# Side-chain recognition between a minibinder and TusA

The target was the sulfurtransferase TusA from Alphaproteobacteria.

Target sequence: MWTKCNIAASSSDMEHDDTLDAVGLLCPLPVLKARKRLKSLQTGQVLRMVASDPAAQIDVPHFCTEADHTFLGTDESDENTVYYIQKN

Starting minibinder: SAELERKIALREYLRANVRPQFETFVRYVEKGEPGEEFRGVELSPDEVALFFRQFAYLFEEIPKEKREIIALLNQ

The two are predicted to dock like this:
Amino acid sequence: MWTKCNIAASSSDMEHDDTLDAVGLLCPLPVLKARKRLKSLQTGQVLRMVASDPAAQIDVPHFCTEADHTFLGTDESDENTVYYIQKN
Amino acid sequence: SAELERKIALREYLRANVRPQFETFVRYVEKGEPGEEFRGVELSPDEVALFFRQFAYLFEEIPKEKREIIALLNQ
């Protein structure tokens, strides 16, 4: 059962199709970049964006709601937050 | 209480930073003065509208966070 063997070699990172570096950008610039990048993805693909602006915690979910994308969640570190956005 | 501290920190960050950033954005859009924050950024009309909507939402969230903080402090 080689599918279940993936559990033994599990990734700590959520599966994604593209990565975007938005560190250092202040609101609403991370959302601008995410919007542009998502246009190049196909429905169902996942964008992983890293941002440092605390306002992105409010900006990103709101953008996903208005743009009809799925906000999958975050991974937080001491300095940055990672946002996962699924294109619909 | 950690949740309360996080909400307070976020609200204070928004209060301190959203309005100056919005004012910089308005100067860029109205006078072509991008400052450091928008240097090299070119915005289409749709992107300007997006920025206004995102700022409007951020401004709306500041009063809501204030009410939540006050409610927690009164317990």
């Amino acid at each position: 059962m080689w599918t279940k063997c993936n559990i033994a070699a599990s990734s700590s990172d959520m599966e994604h199709d593209d990565t975007l570096d938005a560190v250092g950008l202040l609101c609403p610039l991370p959302v601008l970049k995410a919007r542009k990048r998502l246009k190049s993805l196909q429905t169902g693909q996942v964008l992983r964006m890293v941002a440092s602006d605390p306002a992105a915690q409010i900006d990103v979910p709101h953008f996903c709601t208005e743009a009809d994308h799925t906000f999958l969640g975050t991974d937080e570190s001491d300095e940055n937050t990672v946002y996962y956005i699924q294109k619909n | 209480s950690a949740e309360l501290e996080r909400k307070i920190a976020l609200r204070e960050y928004l209060r301190a930073n959203v309005r100056p950033q919005f004012e910089t954005f308005v100067r860029y859009v109205e006078k072509g003065e991008p400052g450091e924050e928008f240097r090299g950024v070119e915005l289409s009309p749709d992107e300007v509208a997006l920025f206004f909507r995102q700022f409007a939402y951020l401004f709306e969230e500041i009063p809501k966070e204030k009410r939540e903080i006050i409610a927690l402090l009164n317990q």

Every structure and binding outcome described here came from computation rather than experiment.

## The face of the second helix

Round 1 made the mutation Q54R in the binder's second helix. Q54 had rested against target P28 and V31 and formed hydrogen bonds with both the backbone and side chain of target D59. The predicted interaction suffered. Arginine made salt bridges with target D59 and E66 and touched P28, H62 and F63, but the hydrogen bonds and the V31 contact disappeared. Charge pairing was apparently a poor substitute for glutamine's close fit. The parent sequence, meaning the best design so far, remained the starting one.

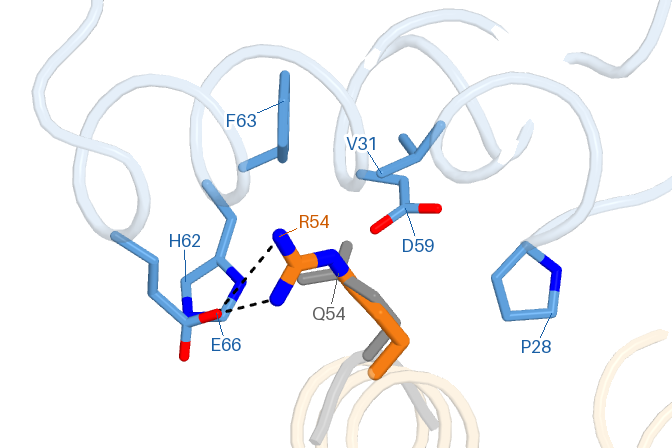
Q54R near target P28, V31, D59, H62, F63 and E66, with the old side chain in gray, the new one in orange and target residues in blue. Only one of the repeated predictions is pictured each time, with dashes for its possible hydrogen bonds; the text goes by what most predictions agree on, which may be fewer bonds.

Round 2 tested L58F, one turn further along, where leucine had touched target C27 and I58. The variant tied with the parent sequence on predicted affinity and was not kept. The ring additionally reached target A55 and D59, while binder Q54 lost target V31 and binder F55 lost target C27. These gains and losses may have cancelled.

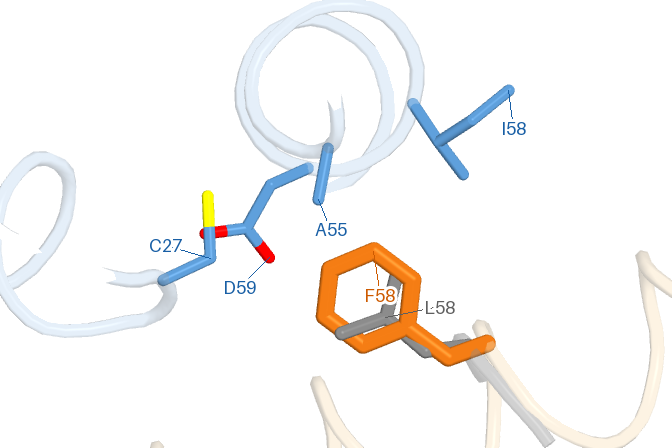
L58F beside target C27, A55, I58 and D59.

Round 3 introduced L50D, replacing a second-helix leucine that lay against target V31. The variant was predicted to associate far less readily than the parent sequence and was dropped. No reliable bound arrangement emerged. A likely cost was placing a carboxylate, which prefers water, against a nonpolar side chain.

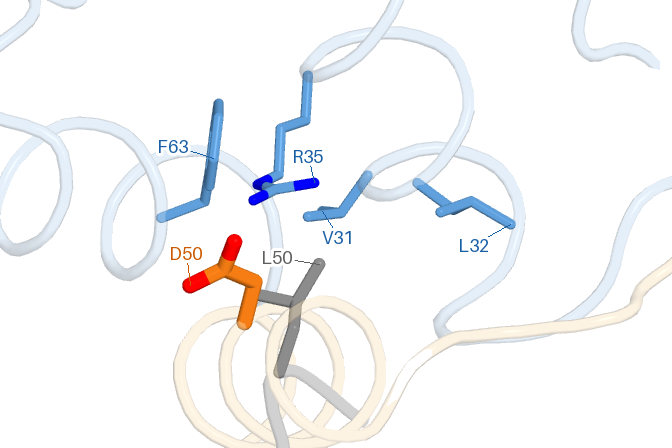
L50D, with the variant overlaid on the parent's pose, near target V31, L32, R35 and F63.

Round 4 combined R6H/E47W. Binder R6, in the first helix, had no persistent partner on the target, whereas E47, in the second, touched target L32 and formed a salt bridge with K36. Predicted affinity fell steeply, and neither mutation was retained. The complex could not be modelled with confidence. Loss of the salt bridge was a plausible cause, although neither mutation was tested alone.

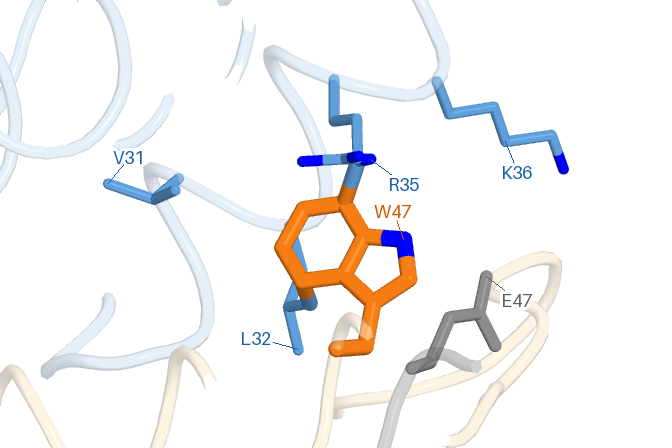
E47W beside target V31, L32, R35 and K36.

## The binder loop and the flanking helices

Round 5 placed V41K in the loop between the binder's helices, where valine had contacted target L29. The modelled interaction suffered badly, so valine stayed. Lysine found no lasting partner, although binder Y13, E37 and L50 picked up contacts with target A55, L29 and L32, respectively. A flexible, charged side chain probably could not replace the compact nonpolar cover that valine gave target L29.

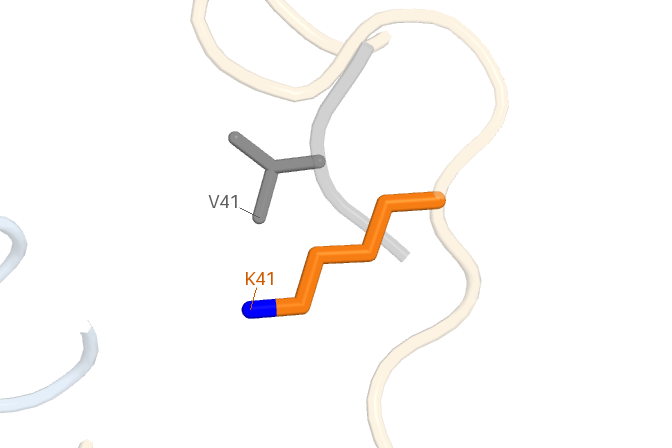
V41K, with the old binder overlaid on the new pose and no target residue near enough to draw.

Round 6 paired Q54R/Y57G in the second helix. Binder Q54 had engaged target P28, V31 and D59, and binder Y57 had leaned on target I58 and H62. Against the parent sequence, the variant lost heavily on predicted affinity and was set aside. Its placement on the target was too uncertain to assign contacts. The drop exceeded that of Q54R alone, suggesting that glycine added a cost in the presence of R54.

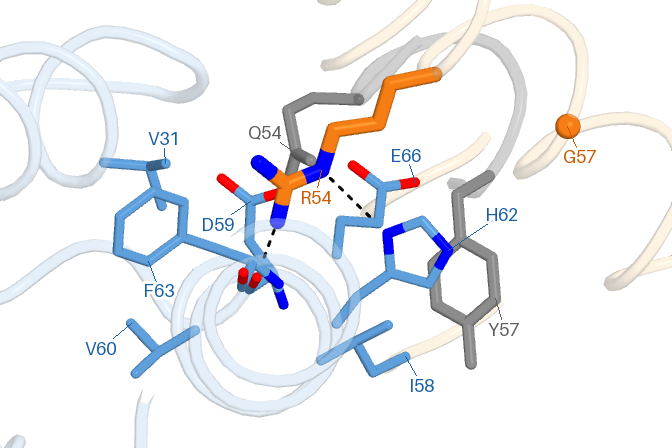
Q54R/Y57G near target V31, I58, D59, V60, H62, F63 and E66.

Round 7 made Q21R in the first helix. The glutamine had touched target L26 and C27 and was hydrogen-bonded to the C27 backbone. The variant was predicted to associate more readily than the parent sequence, and took its place. Arginine kept the L26 contact and the hydrogen bond while adding a salt bridge to target D53. That pairing probably outweighed the packing lost between binder F38 and target L29, and between binder positions 21, 55 and 58 and target C27. Unlike the arginine in round 1, this one gained a charged partner without surrendering a backbone hydrogen bond.

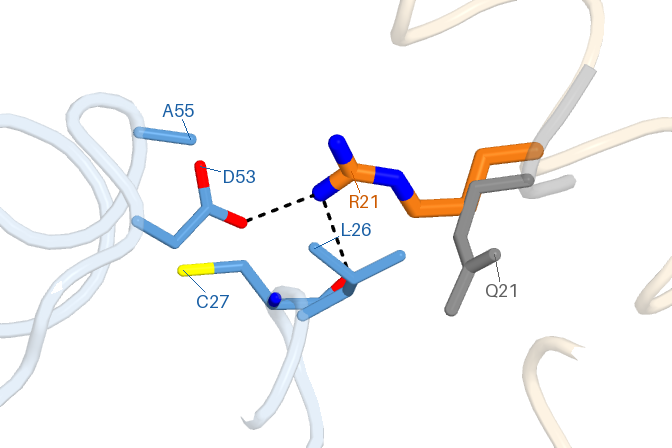
Q21R beside target L26, C27, D53 and A55.

Round 8 tested F55L, replacing a second-helix ring that sat against target P28. Predicted affinity went down sharply, and phenylalanine was retained. Leucine still touched the proline, while binder L58 gained target A55 and D59 and binder L50 lost target V31. Aromatic faces often pack favorably on proline, but the contacts alone did not explain so large a loss.

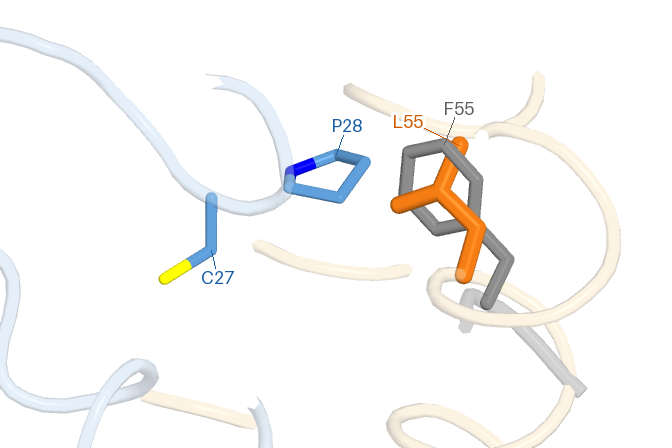
F55L beside target C27 and P28.

Round 9 introduced L14F in the first helix, where leucine had met target A55. The computed interaction suffered, leaving the parent sequence unchanged. Phenylalanine held no consistent contact with the target, although binder I62 now reached target I58. The larger, more rigid ring may have been unable to settle where leucine had fitted.

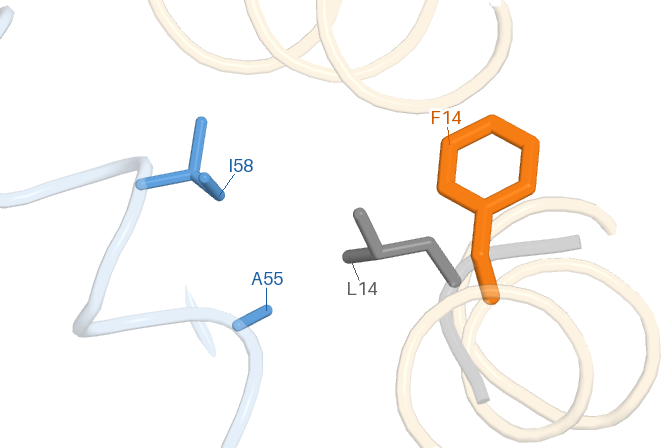
L14F near target A55 and I58.

Round 10 combined R21D/E37I. Binder R21 had engaged target L26, the C27 backbone and D53, while loop residue E37 only grazed target L26 and L29. The variant lost to the parent sequence by a wide margin on predicted affinity and was discarded. No dependable model of the complex resulted. Aspartate at binder position 21 would be expected to repel target D53, though a contribution from E37I could not be excluded.

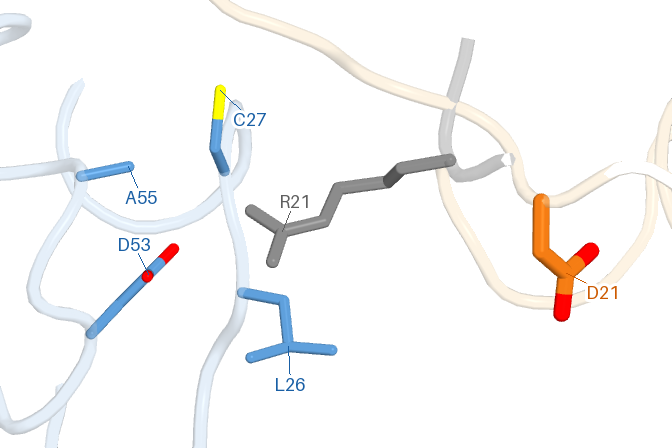
R21D near target L26, C27, D53 and A55.

## Around the target helix bearing I58

Round 11 made E65L, far along the second helix, where the binder's glutamate had no regular contact with the target. The variant was expected to associate more readily than the parent sequence, and E65L was carried forward with Q21R. Leucine likewise made no sustained contact. Elsewhere, binder E37 met target L26, and binder Y57 left target I58 to pack against and hydrogen-bond with target E66. Any benefit was presumably indirect, perhaps through a shift of the helix or less negative charge near an acidic stretch of the target.

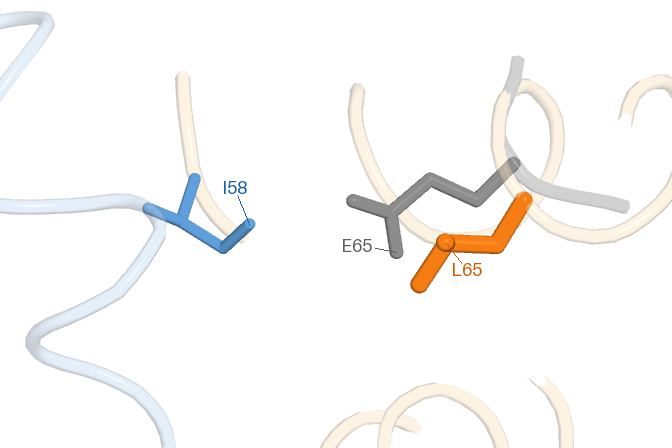
E65L shown with target I58.

Round 12 tested E61A, shortening a second-helix side chain that lay on target I58. Predicted affinity stayed about the same, and the parent sequence was kept. Alanine still touched I58, suggesting that this contact did not need the carboxylate. Binder L10 gained target Q57, and binder Y57 moved from target E66 back to I58.

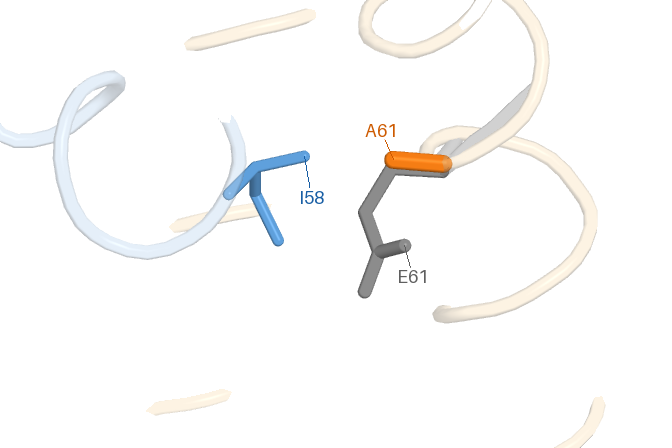
E61A beside target I58.

Round 13 combined L10M/F55A. Binder L10, in the first helix, had contacted target P54 and I58, and binder F55 had covered target P28. The predicted interaction suffered, and both mutations were dropped. Methionine kept leucine's partners and added target A55, whereas alanine scarcely reached P28. Among other shifts, binder L14 lost target A55, and binder L50 traded target V31 for L32 and R35. Removal of the aromatic ring was the likelier cause, given round 8, but the two mutations were not separated.

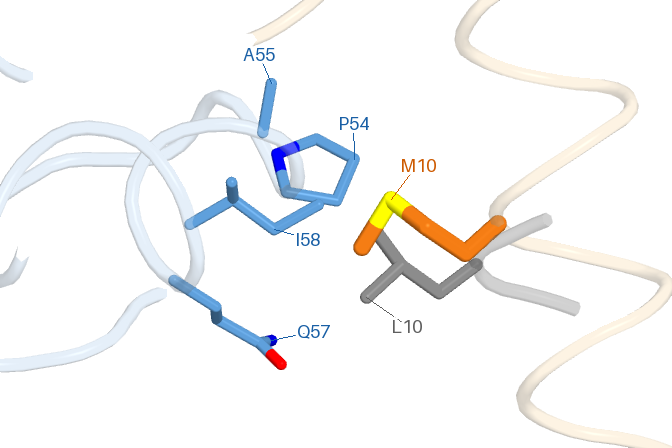
L10M beside target P54, A55, Q57 and I58.

Round 14 paired Y57G/E61A. Binder Y57 had touched target H62 and E66, with a hydrogen bond to the latter, and binder E61 had rested on target I58. The variant won on predicted affinity and became the parent sequence. Glycine only brushed target I58 and H62, and alanine kept the I58 contact. Meanwhile, binder L10, Y13 and L50 gained target Q57, A55 and L32, respectively.

Because E61A alone had tied with the same parent, the gain pointed to Y57G, at least in the company of A61. Removing the bulky ring may have let the helices settle differently on the target. The same glycine had fared poorly alongside Q54R in round 6, so its value probably depended on the surrounding sequence.

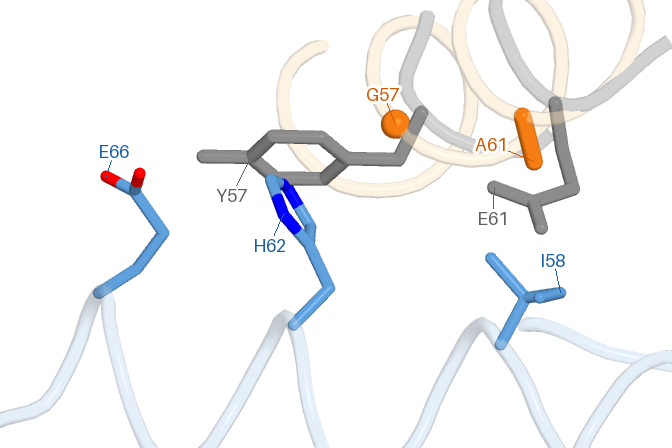
Y57G/E61A near target I58, H62 and E66.

## The surroundings of target D53 and R35

Round 15 made R21W, replacing the binder arginine that touched target L26, hydrogen-bonded to the C27 backbone and paired with D53. The variant was predicted to associate less readily than the parent sequence, so arginine stayed. Tryptophan lay against target L26 and C27 and preserved the hydrogen bond, but the salt bridge was gone, as was a contact between binder L50 and target R35. Taken with the glutamine and aspartate variants, this suggested that positive charge mattered more here than extra packing.

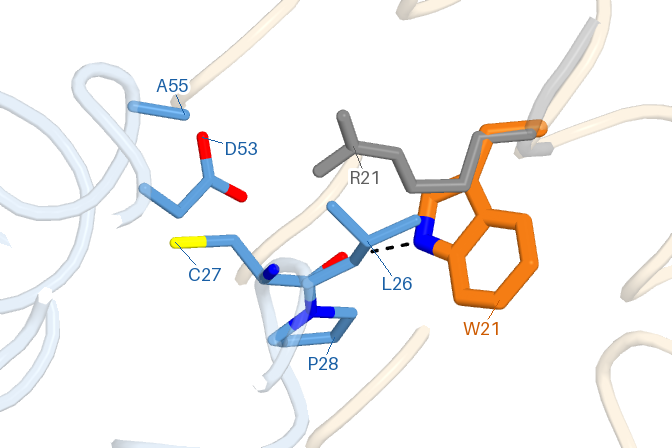
R21W beside target L26, C27, P28, D53 and A55.

Round 16 combined L10V/L50D. Binder L10 had touched target P54, Q57 and I58, while binder L50 spanned target V31, L32, R35 and F63. Predicted affinity went down, and neither mutation was adopted. Valine reached only I58. Aspartate kept L32 and R35 and formed a salt bridge with the latter, but gave up V31 and F63. Binder R53 paired with target E66 while approaching the like charge of target R35. As in round 3, aspartate seemed a poor replacement for nonpolar packing, although the shorter valine may have shared the blame.

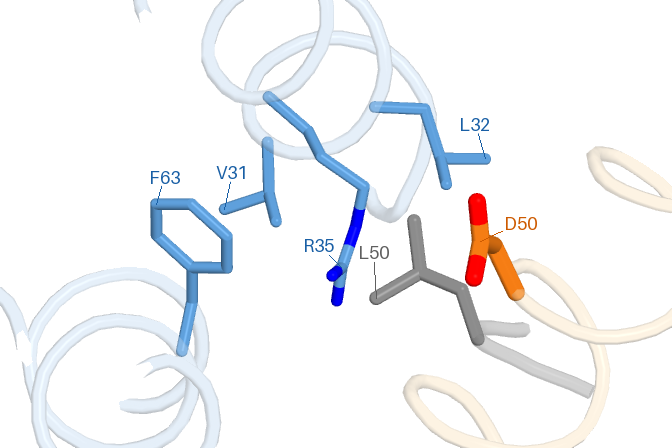
L50D beside target V31, L32, R35 and F63.

## The interface as a whole

The best design overall was the round 14 variant, which carried Q21R/Y57G/E61A/E65L. It was predicted to bind far better than the starting design, and its interface was modelled with confidence.

Its sequence: SAELERKIALREYLRANVRPRFETFVRYVEKGEPGEEFRGVELSPDEVALFFRQFAGLFEAIPKLKREIIALLNQ

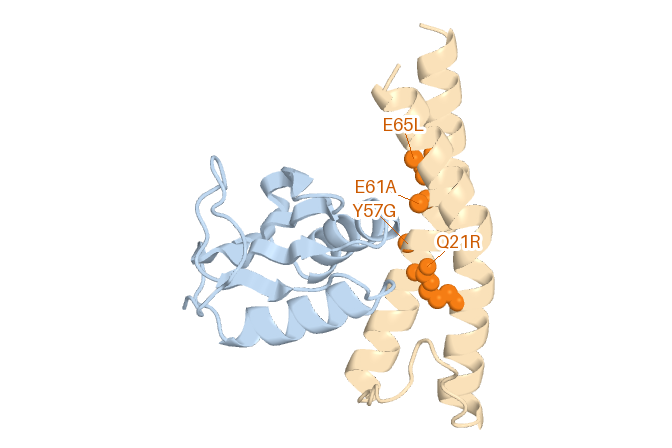
The whole final complex, with the target in pale blue, the binder in pale orange and the side chains that differ from the start as orange spheres.

The predictions favored two well-placed polar residues on the binder: arginine at position 21, linking the target's C27 backbone and D53, and glutamine at 54, hydrogen-bonded to target D59. Around them they favored nonpolar side chains matched to their sites. These were leucine at 14 against target A55, valine at 41 against target L29, leucine at 50 across target V31, L32 and F63, and phenylalanine at 55 on target P28.

Other binder residues contributed to the modelled interface but were never varied alone. L10 and Y13 covered the region around target P54, with Y13 hydrogen-bonded to target D53, and F51 lay on target P28, L29 and L32. Binder D46 and E47 paired with target R35 and K36, and binder R6 hydrogen-bonded to target Q57. The later part of the second helix was more permissive. Position 58 accepted leucine or phenylalanine, glycine at 57 with alanine at 61 was favored in a design that retained Q54, and leucine was preferred to glutamate at 65.

The predictions argued against charge at binder positions 41 and 50, a bulky ring at 14, loss of the ring at 55 and loss of the positive charge at 21. They also disfavored new salt bridges that came at the expense of existing hydrogen bonds at 54 or nonpolar packing at 50.